The starting design is an antibody Fv that sits against a FeoA-like domain-containing ferrous iron transporter protein from Sutterellaceae, meeting it with CDR-H3 and all three light-chain CDRs.

Target: MTEPRQIRTLATLDLNEPATVARMKLPEAEVSRLSDLGMRIGSTVRVLQASEGEPLLVAVGDGRIGVNFAVAQKIYVY

Starting design: VH: QVQLVQSGAEVKKPGASVKVSCKASGYTFTSHYIHWVRQAPGQGLEWMGYINPSDGSTKYNEKFKGKATMTSDTSASTAYMELSSLRSDDTAVYYCARDEWLTFYFPYWGQGTTVTVSS VL: DIVMTQSPSTLSASVGDRVTITCKASQSIVDFLAWYQQKPGKAPKLLISDATKLQSGVPSRFSGSGSGTEFTLTISSLQPDDFATYFCQQTVLLPLTFGQGTKLEIK

Residues are numbered sequentially along each chain, not by an antibody scheme. In CDR-H3, heavy Trp101 rests on target Glu28, in a helix, while heavy Leu102 and Phe104 lie against target Ile41, in a loop. The light chain covers target Pro4, Arg5, Ile7, Tyr76 and Tyr78 and forms salt bridges with target Arg23 and Lys25. All structures and outcomes here are computed predictions, with nothing measured in the laboratory. Each candidate is compared with the parent sequence, meaning the best design so far, and a mutation is carried forward only if it scores above that parent.

Heavy Thr103Glu, in CDR-H3, scores level with the parent sequence. The threonine has a backbone hydrogen bond with target Arg23, whereas the glutamate lies along that arginine and forms a salt bridge with it. The new charge pair may only repay the lost bond and the cost of drawing a carboxylate out of water.

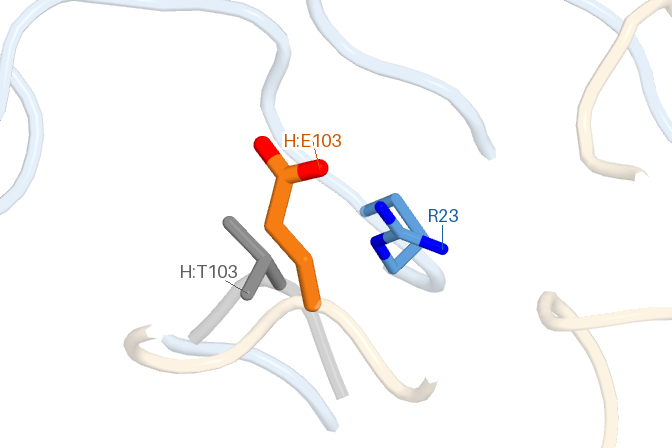
Heavy Thr103Glu beside target Arg23, with the old side chain in gray, the new one in orange and the target in blue. Each close-up shows one of several predicted models, with close polar atoms joined by dashes; a bond that most other predictions lack is treated as absent in the text.

Light Asp31Gly, in CDR-L1, scores below the parent. The aspartate pairs with target Lys25, and glycine keeps no lasting contact with the target. Losing the salt bridge is the likely cost, though glycine may also loosen the loop.

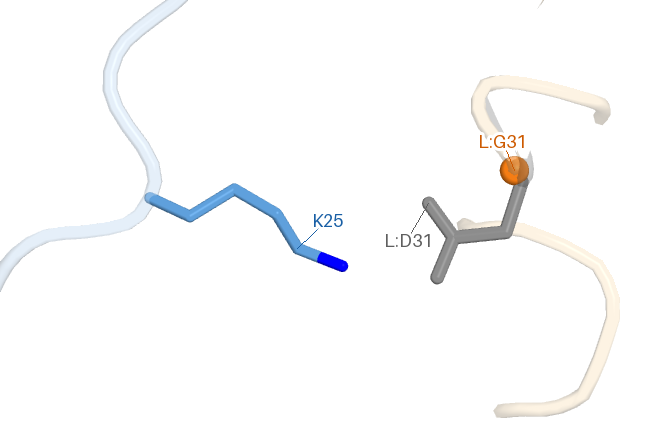
Light Asp31Gly with target Lys25.

With heavy Leu102Trp, the candidate scores about the same as the parent. The larger side chain leaves target Ile41 for Glu28 and Val31 on the target helix, and neighboring heavy Thr103 rearranges its contact with target Arg23. One patch appears to be traded for another of similar value.

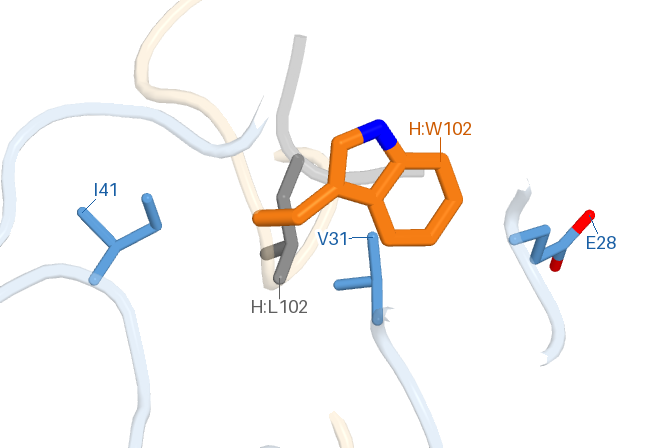
Heavy Leu102Trp among target Glu28, Val31 and Ile41.

In CDR-L3, light Thr91Ser scores on a par with the parent. Serine keeps the hydrogen bond to target Arg23 and adds one involving the backbone. Both residues carry a hydroxyl, so the extra methyl group of threonine seems to matter little.

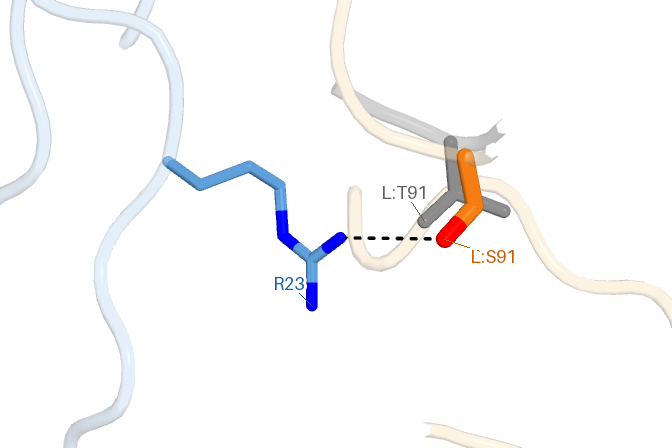
Light Thr91Ser next to target Arg23.

Light Phe32Thr, in CDR-L1, scores far below the parent. The phenyl ring lies against target Arg23, Lys25 and Tyr76, while threonine reaches only the arginine and tyrosine. Light Asp31 gains a hydrogen bond to target Tyr76 and light Asp50 settles against target Lys25, without making up the difference. A broad ring probably covers the long hydrocarbon stems of the basic residues in a way that a small branched side chain cannot.

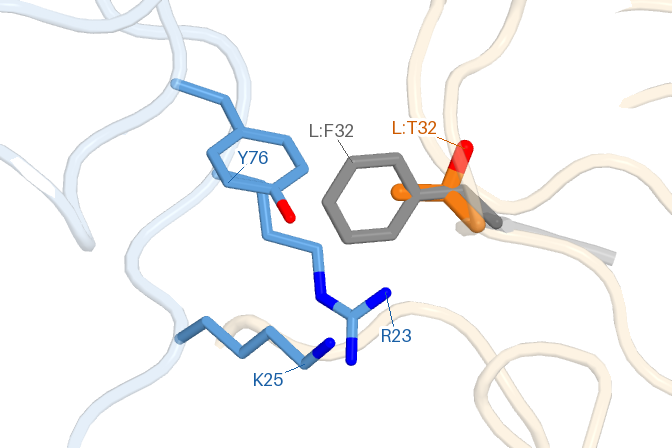
Light Phe32Thr with target Arg23, Lys25 and Tyr76.

The candidate carrying light Asp31Trp scores below the parent. Tryptophan replaces the salt bridge with packing against target Lys25 and Tyr76, and light Phe32 loses touch with that lysine. Since both glycine and tryptophan fall short here, the negative charge is probably what this position contributes.

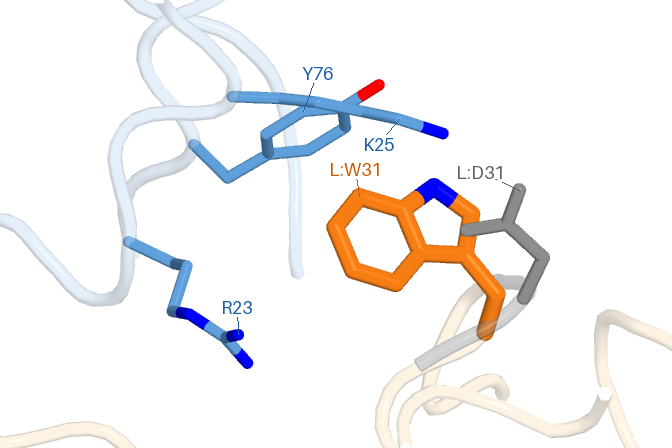
Light Asp31Trp near target Arg23, Lys25 and Tyr76.

Light Asp50Glu, in CDR-L2, scores even with the parent. The salt bridge to target Arg23 gives way to a glancing contact with target Lys25, and heavy Thr103 loses its backbone hydrogen bond to the arginine. These losses carry no evident penalty, which suggests that this particular pairing is dispensable, at least while an acid stays nearby.

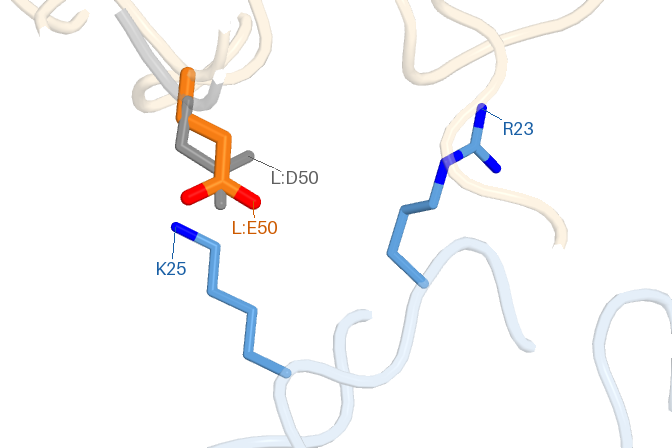
Light Asp50Glu alongside target Arg23 and Lys25.

Heavy His32Arg, in CDR-H1, scores above the parent and is carried forward. The histidine has no stable contact with the target, and the longer arginine just reaches target Glu28. So faint a contact explains little by itself, but opposite charges attract over a distance, which may account for the gain.

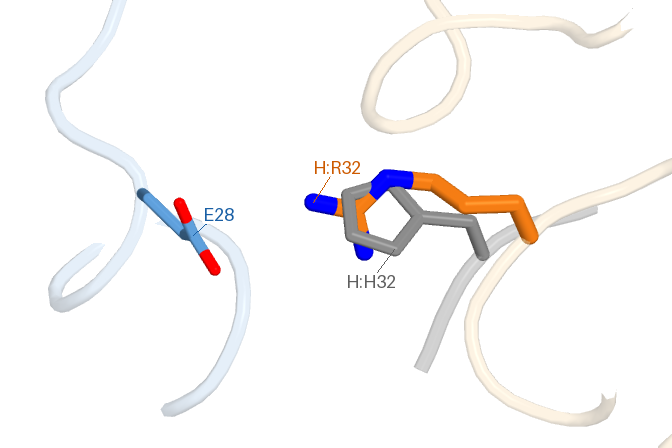
Heavy His32Arg with target Glu28.

Against this new parent sequence, light Leu93Glu in CDR-L3 scores far below. The leucine nestles among target Arg5, Ile7 and Tyr78. With glutamate the complex cannot be placed reliably, so its contacts are unknown. A plausible reading is that this patch needs a nonpolar partner, despite the nearby arginine.

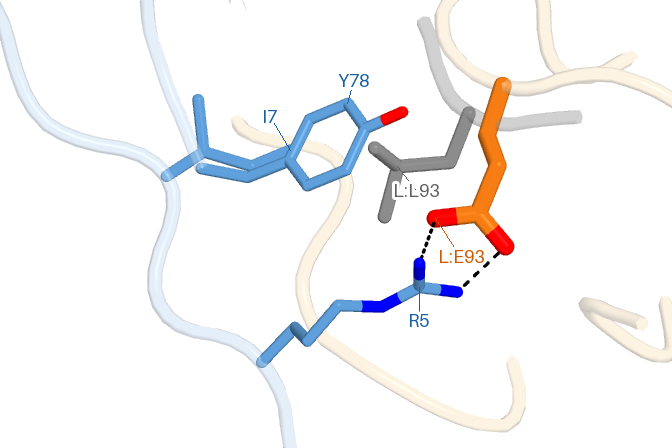
Light Leu93Glu with target Arg5, Ile7 and Tyr78.

Heavy Trp101Phe scores above the parent and joins heavy His32Arg in the parent sequence. Before the change, the tryptophan both rests on target Glu28 and hydrogen-bonds to it. Phenylalanine gives up that bond but extends its packing to target Val31, while light Asp50 loses its salt bridge to target Arg23. The smaller, wholly nonpolar ring may fit the helix surface more closely.

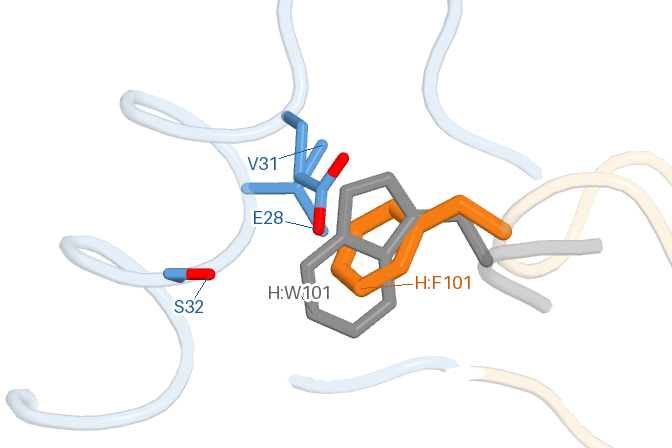
Heavy Trp101Phe beside target Glu28, Val31 and Ser32.

Light Phe32Tyr gives a candidate that scores far below the parent. Tyrosine touches target Arg23, Lys25 and Tyr76 just as phenylalanine does, so the contacts do not explain the drop. There may be no room, or no suitable partner, for the added hydroxyl.

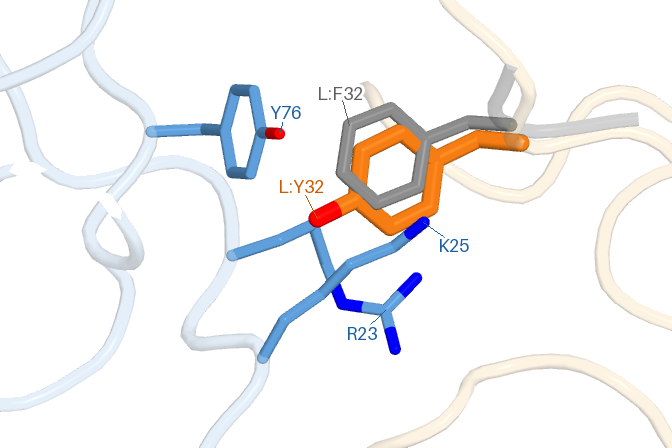
Light Phe32Tyr among target Arg23, Lys25 and Tyr76.

At the same position, light Phe32Glu also scores far below the parent. Glutamate forms salt bridges with target Arg23 and Lys25 and still touches target Tyr76. Around it, light Asp50 pairs with the lysine and light Val92 meets the tyrosine, but light Val30 comes away from target Ile7 and Tyr76, and light Thr91 loses its hydrogen bond to the arginine. Complementary charge apparently cannot replace the fit of a plain phenyl ring.

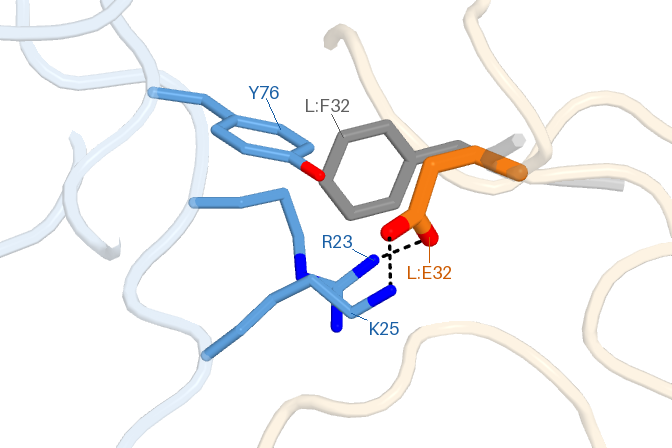
Light Phe32Glu with target Arg23, Lys25 and Tyr76.

Light Thr52Asp, in CDR-L2, scores level with the parent. Neither residue holds a contact with the target, and the added charge is presumably too remote to matter.

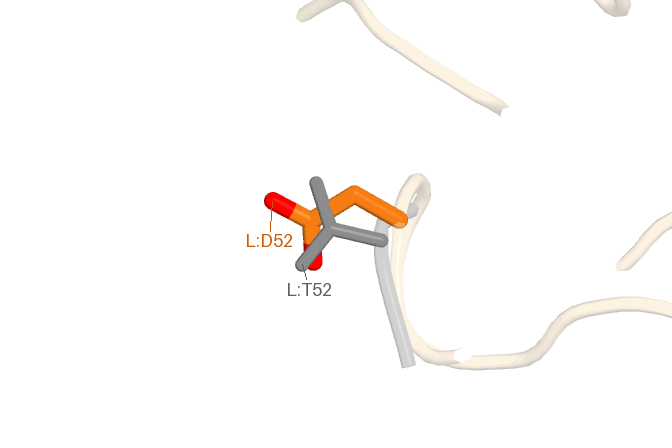
Light Thr52Asp, with no target residue near enough to draw.

In CDR-L3, light Leu94Phe scores above the parent and is kept. The leucine, which has a backbone hydrogen bond to target Arg5 in the starting design, has no persistent contact in this parent. Phenylalanine grazes target Arg23 and Ile41, while heavy Leu102 loses a backbone hydrogen bond to that arginine and light Val30 leaves target Tyr76. The ring may fill spare space at the interface, although such marginal contacts only partly explain the gain.

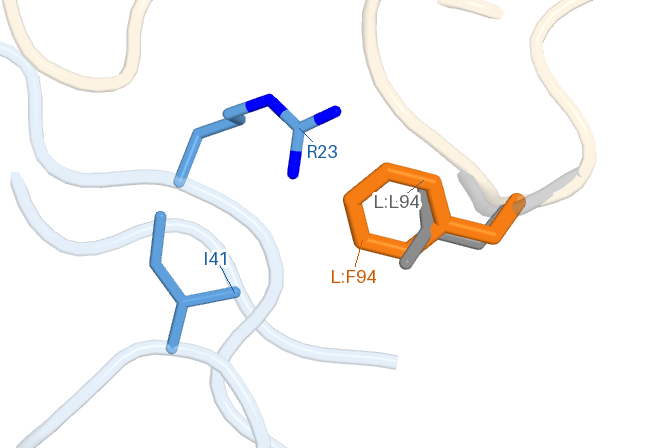
Light Leu94Phe near target Arg23 and Ile41.

Heavy Phe104Glu, in CDR-H3, scores below the updated parent. The phenylalanine spans target Arg23 and Ile41, whereas glutamate touches only the arginine and forms no salt bridge with it. Nonpolar coverage seems to be lost with no charge pair in return.

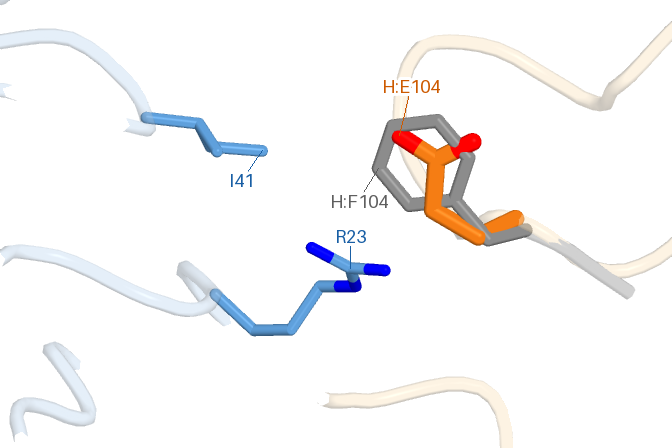
Heavy Phe104Glu with target Arg23 and Ile41.

With heavy Phe104Leu, the candidate likewise scores below the parent. Leucine keeps contact with both target Arg23 and Ile41, heavy Phe101 reaches target Ser32, and light Phe94 settles onto the isoleucine. The contacts alone do not account for the result, but together the two variants suggest that the size or flat face of the ring matters beyond its being hydrophobic.

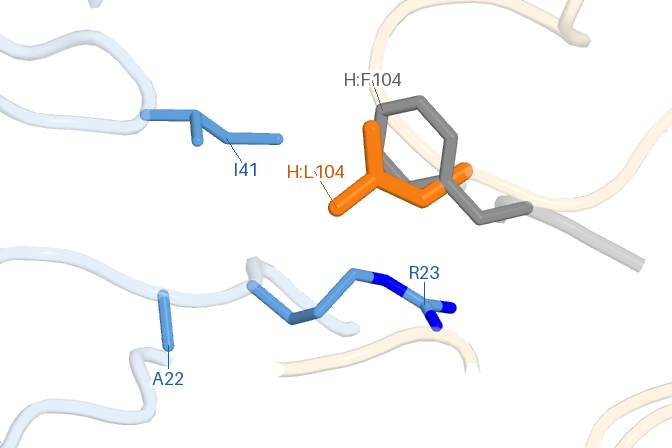
Heavy Phe104Leu beside target Ala22, Arg23 and Ile41.

Light Val92Trp, in CDR-L3, scores below the parent. Valine sits against target Ile7 and has a backbone hydrogen bond with target Arg23. Tryptophan keeps both and spreads over target Ala22, Arg23 and Tyr76, but light Leu93 loses its hold on the isoleucine. The bulky ring may crowd its neighbor, so that wider contact at one position yields a poorer fit overall.

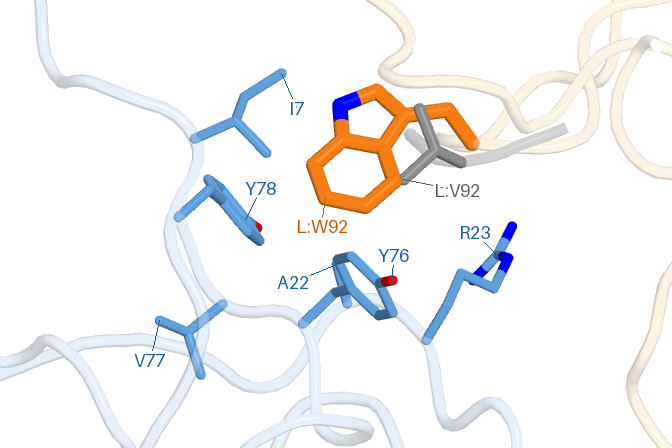
Light Val92Trp among target Ile7, Ala22, Arg23, Tyr76 and Tyr78.

Light Val92Gln scores far below the parent. Glutamine still touches target Ile7, but the backbone hydrogen bond to target Arg23 is gone. Heavy Leu102 gains such a bond instead, and light Val30 shifts from target Ile7 to Tyr76. Both replacements for the valine pull a neighbor off the isoleucine, suggesting that a compact nonpolar residue helps hold this cluster together.

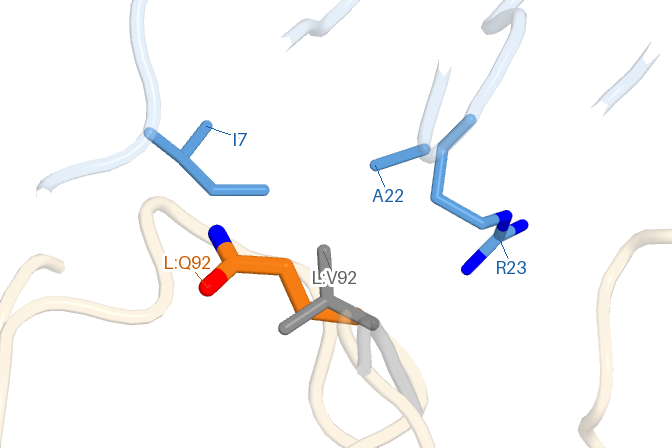
Light Val92Gln with target Ile7, Ala22 and Arg23.

The best design in the series combines heavy His32Arg/Trp101Phe with light Leu94Phe, and it scores far above the starting design. Its interface is predicted with confidence. In this model heavy Arg32 forms a full salt bridge with target Glu28, and light Asp31 and Asp50 both pair with target Lys25.

Final design: VH: QVQLVQSGAEVKKPGASVKVSCKASGYTFTSRYIHWVRQAPGQGLEWMGYINPSDGSTKYNEKFKGKATMTSDTSASTAYMELSSLRSDDTAVYYCARDEFLTFYFPYWGQGTTVTVSS VL: DIVMTQSPSTLSASVGDRVTITCKASQSIVDFLAWYQQKPGKAPKLLISDATKLQSGVPSRFSGSGSGTEFTLTISSLQPDDFATYFCQQTVLFPLTFGQGTKLEIK

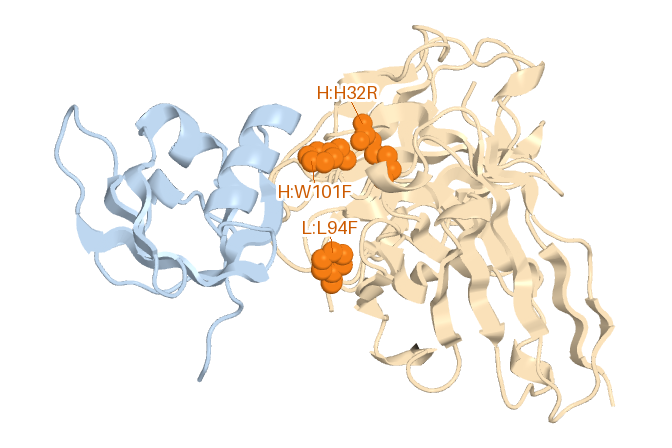
The whole final complex, with the target in pale blue, the binder in pale orange and the side chains that differ from the start as orange spheres.

For this target, the predictions favor closely fitted nonpolar side chains flanked by matching charges. Light Phe32, against target Arg23, Lys25 and Tyr76, appears central, and even tyrosine is a poor substitute. The patch around target Ile7 and Tyr78 favors a compact valine at light 92 and a hydrophobic leucine at light 93. Phenylalanine is preferred at heavy 104 and light 94, near target Arg23 and Ile41, and at heavy 101, against target Glu28 and Val31. The favored charges are an acid at light 31 for target Lys25 and an arginine at heavy 32 for target Glu28. Heavy 102 and 103 and light 50, 52 and 91 each tolerate the one alternative tried.

Predicted binding suffers when polar or acidic residues replace the nonpolar ones at light 32, 92 and 93 or heavy 104, even where a basic target residue offers a salt bridge. Tryptophan at light 31 or 92 is also best avoided, since in the models its added contacts come at a neighbor's expense.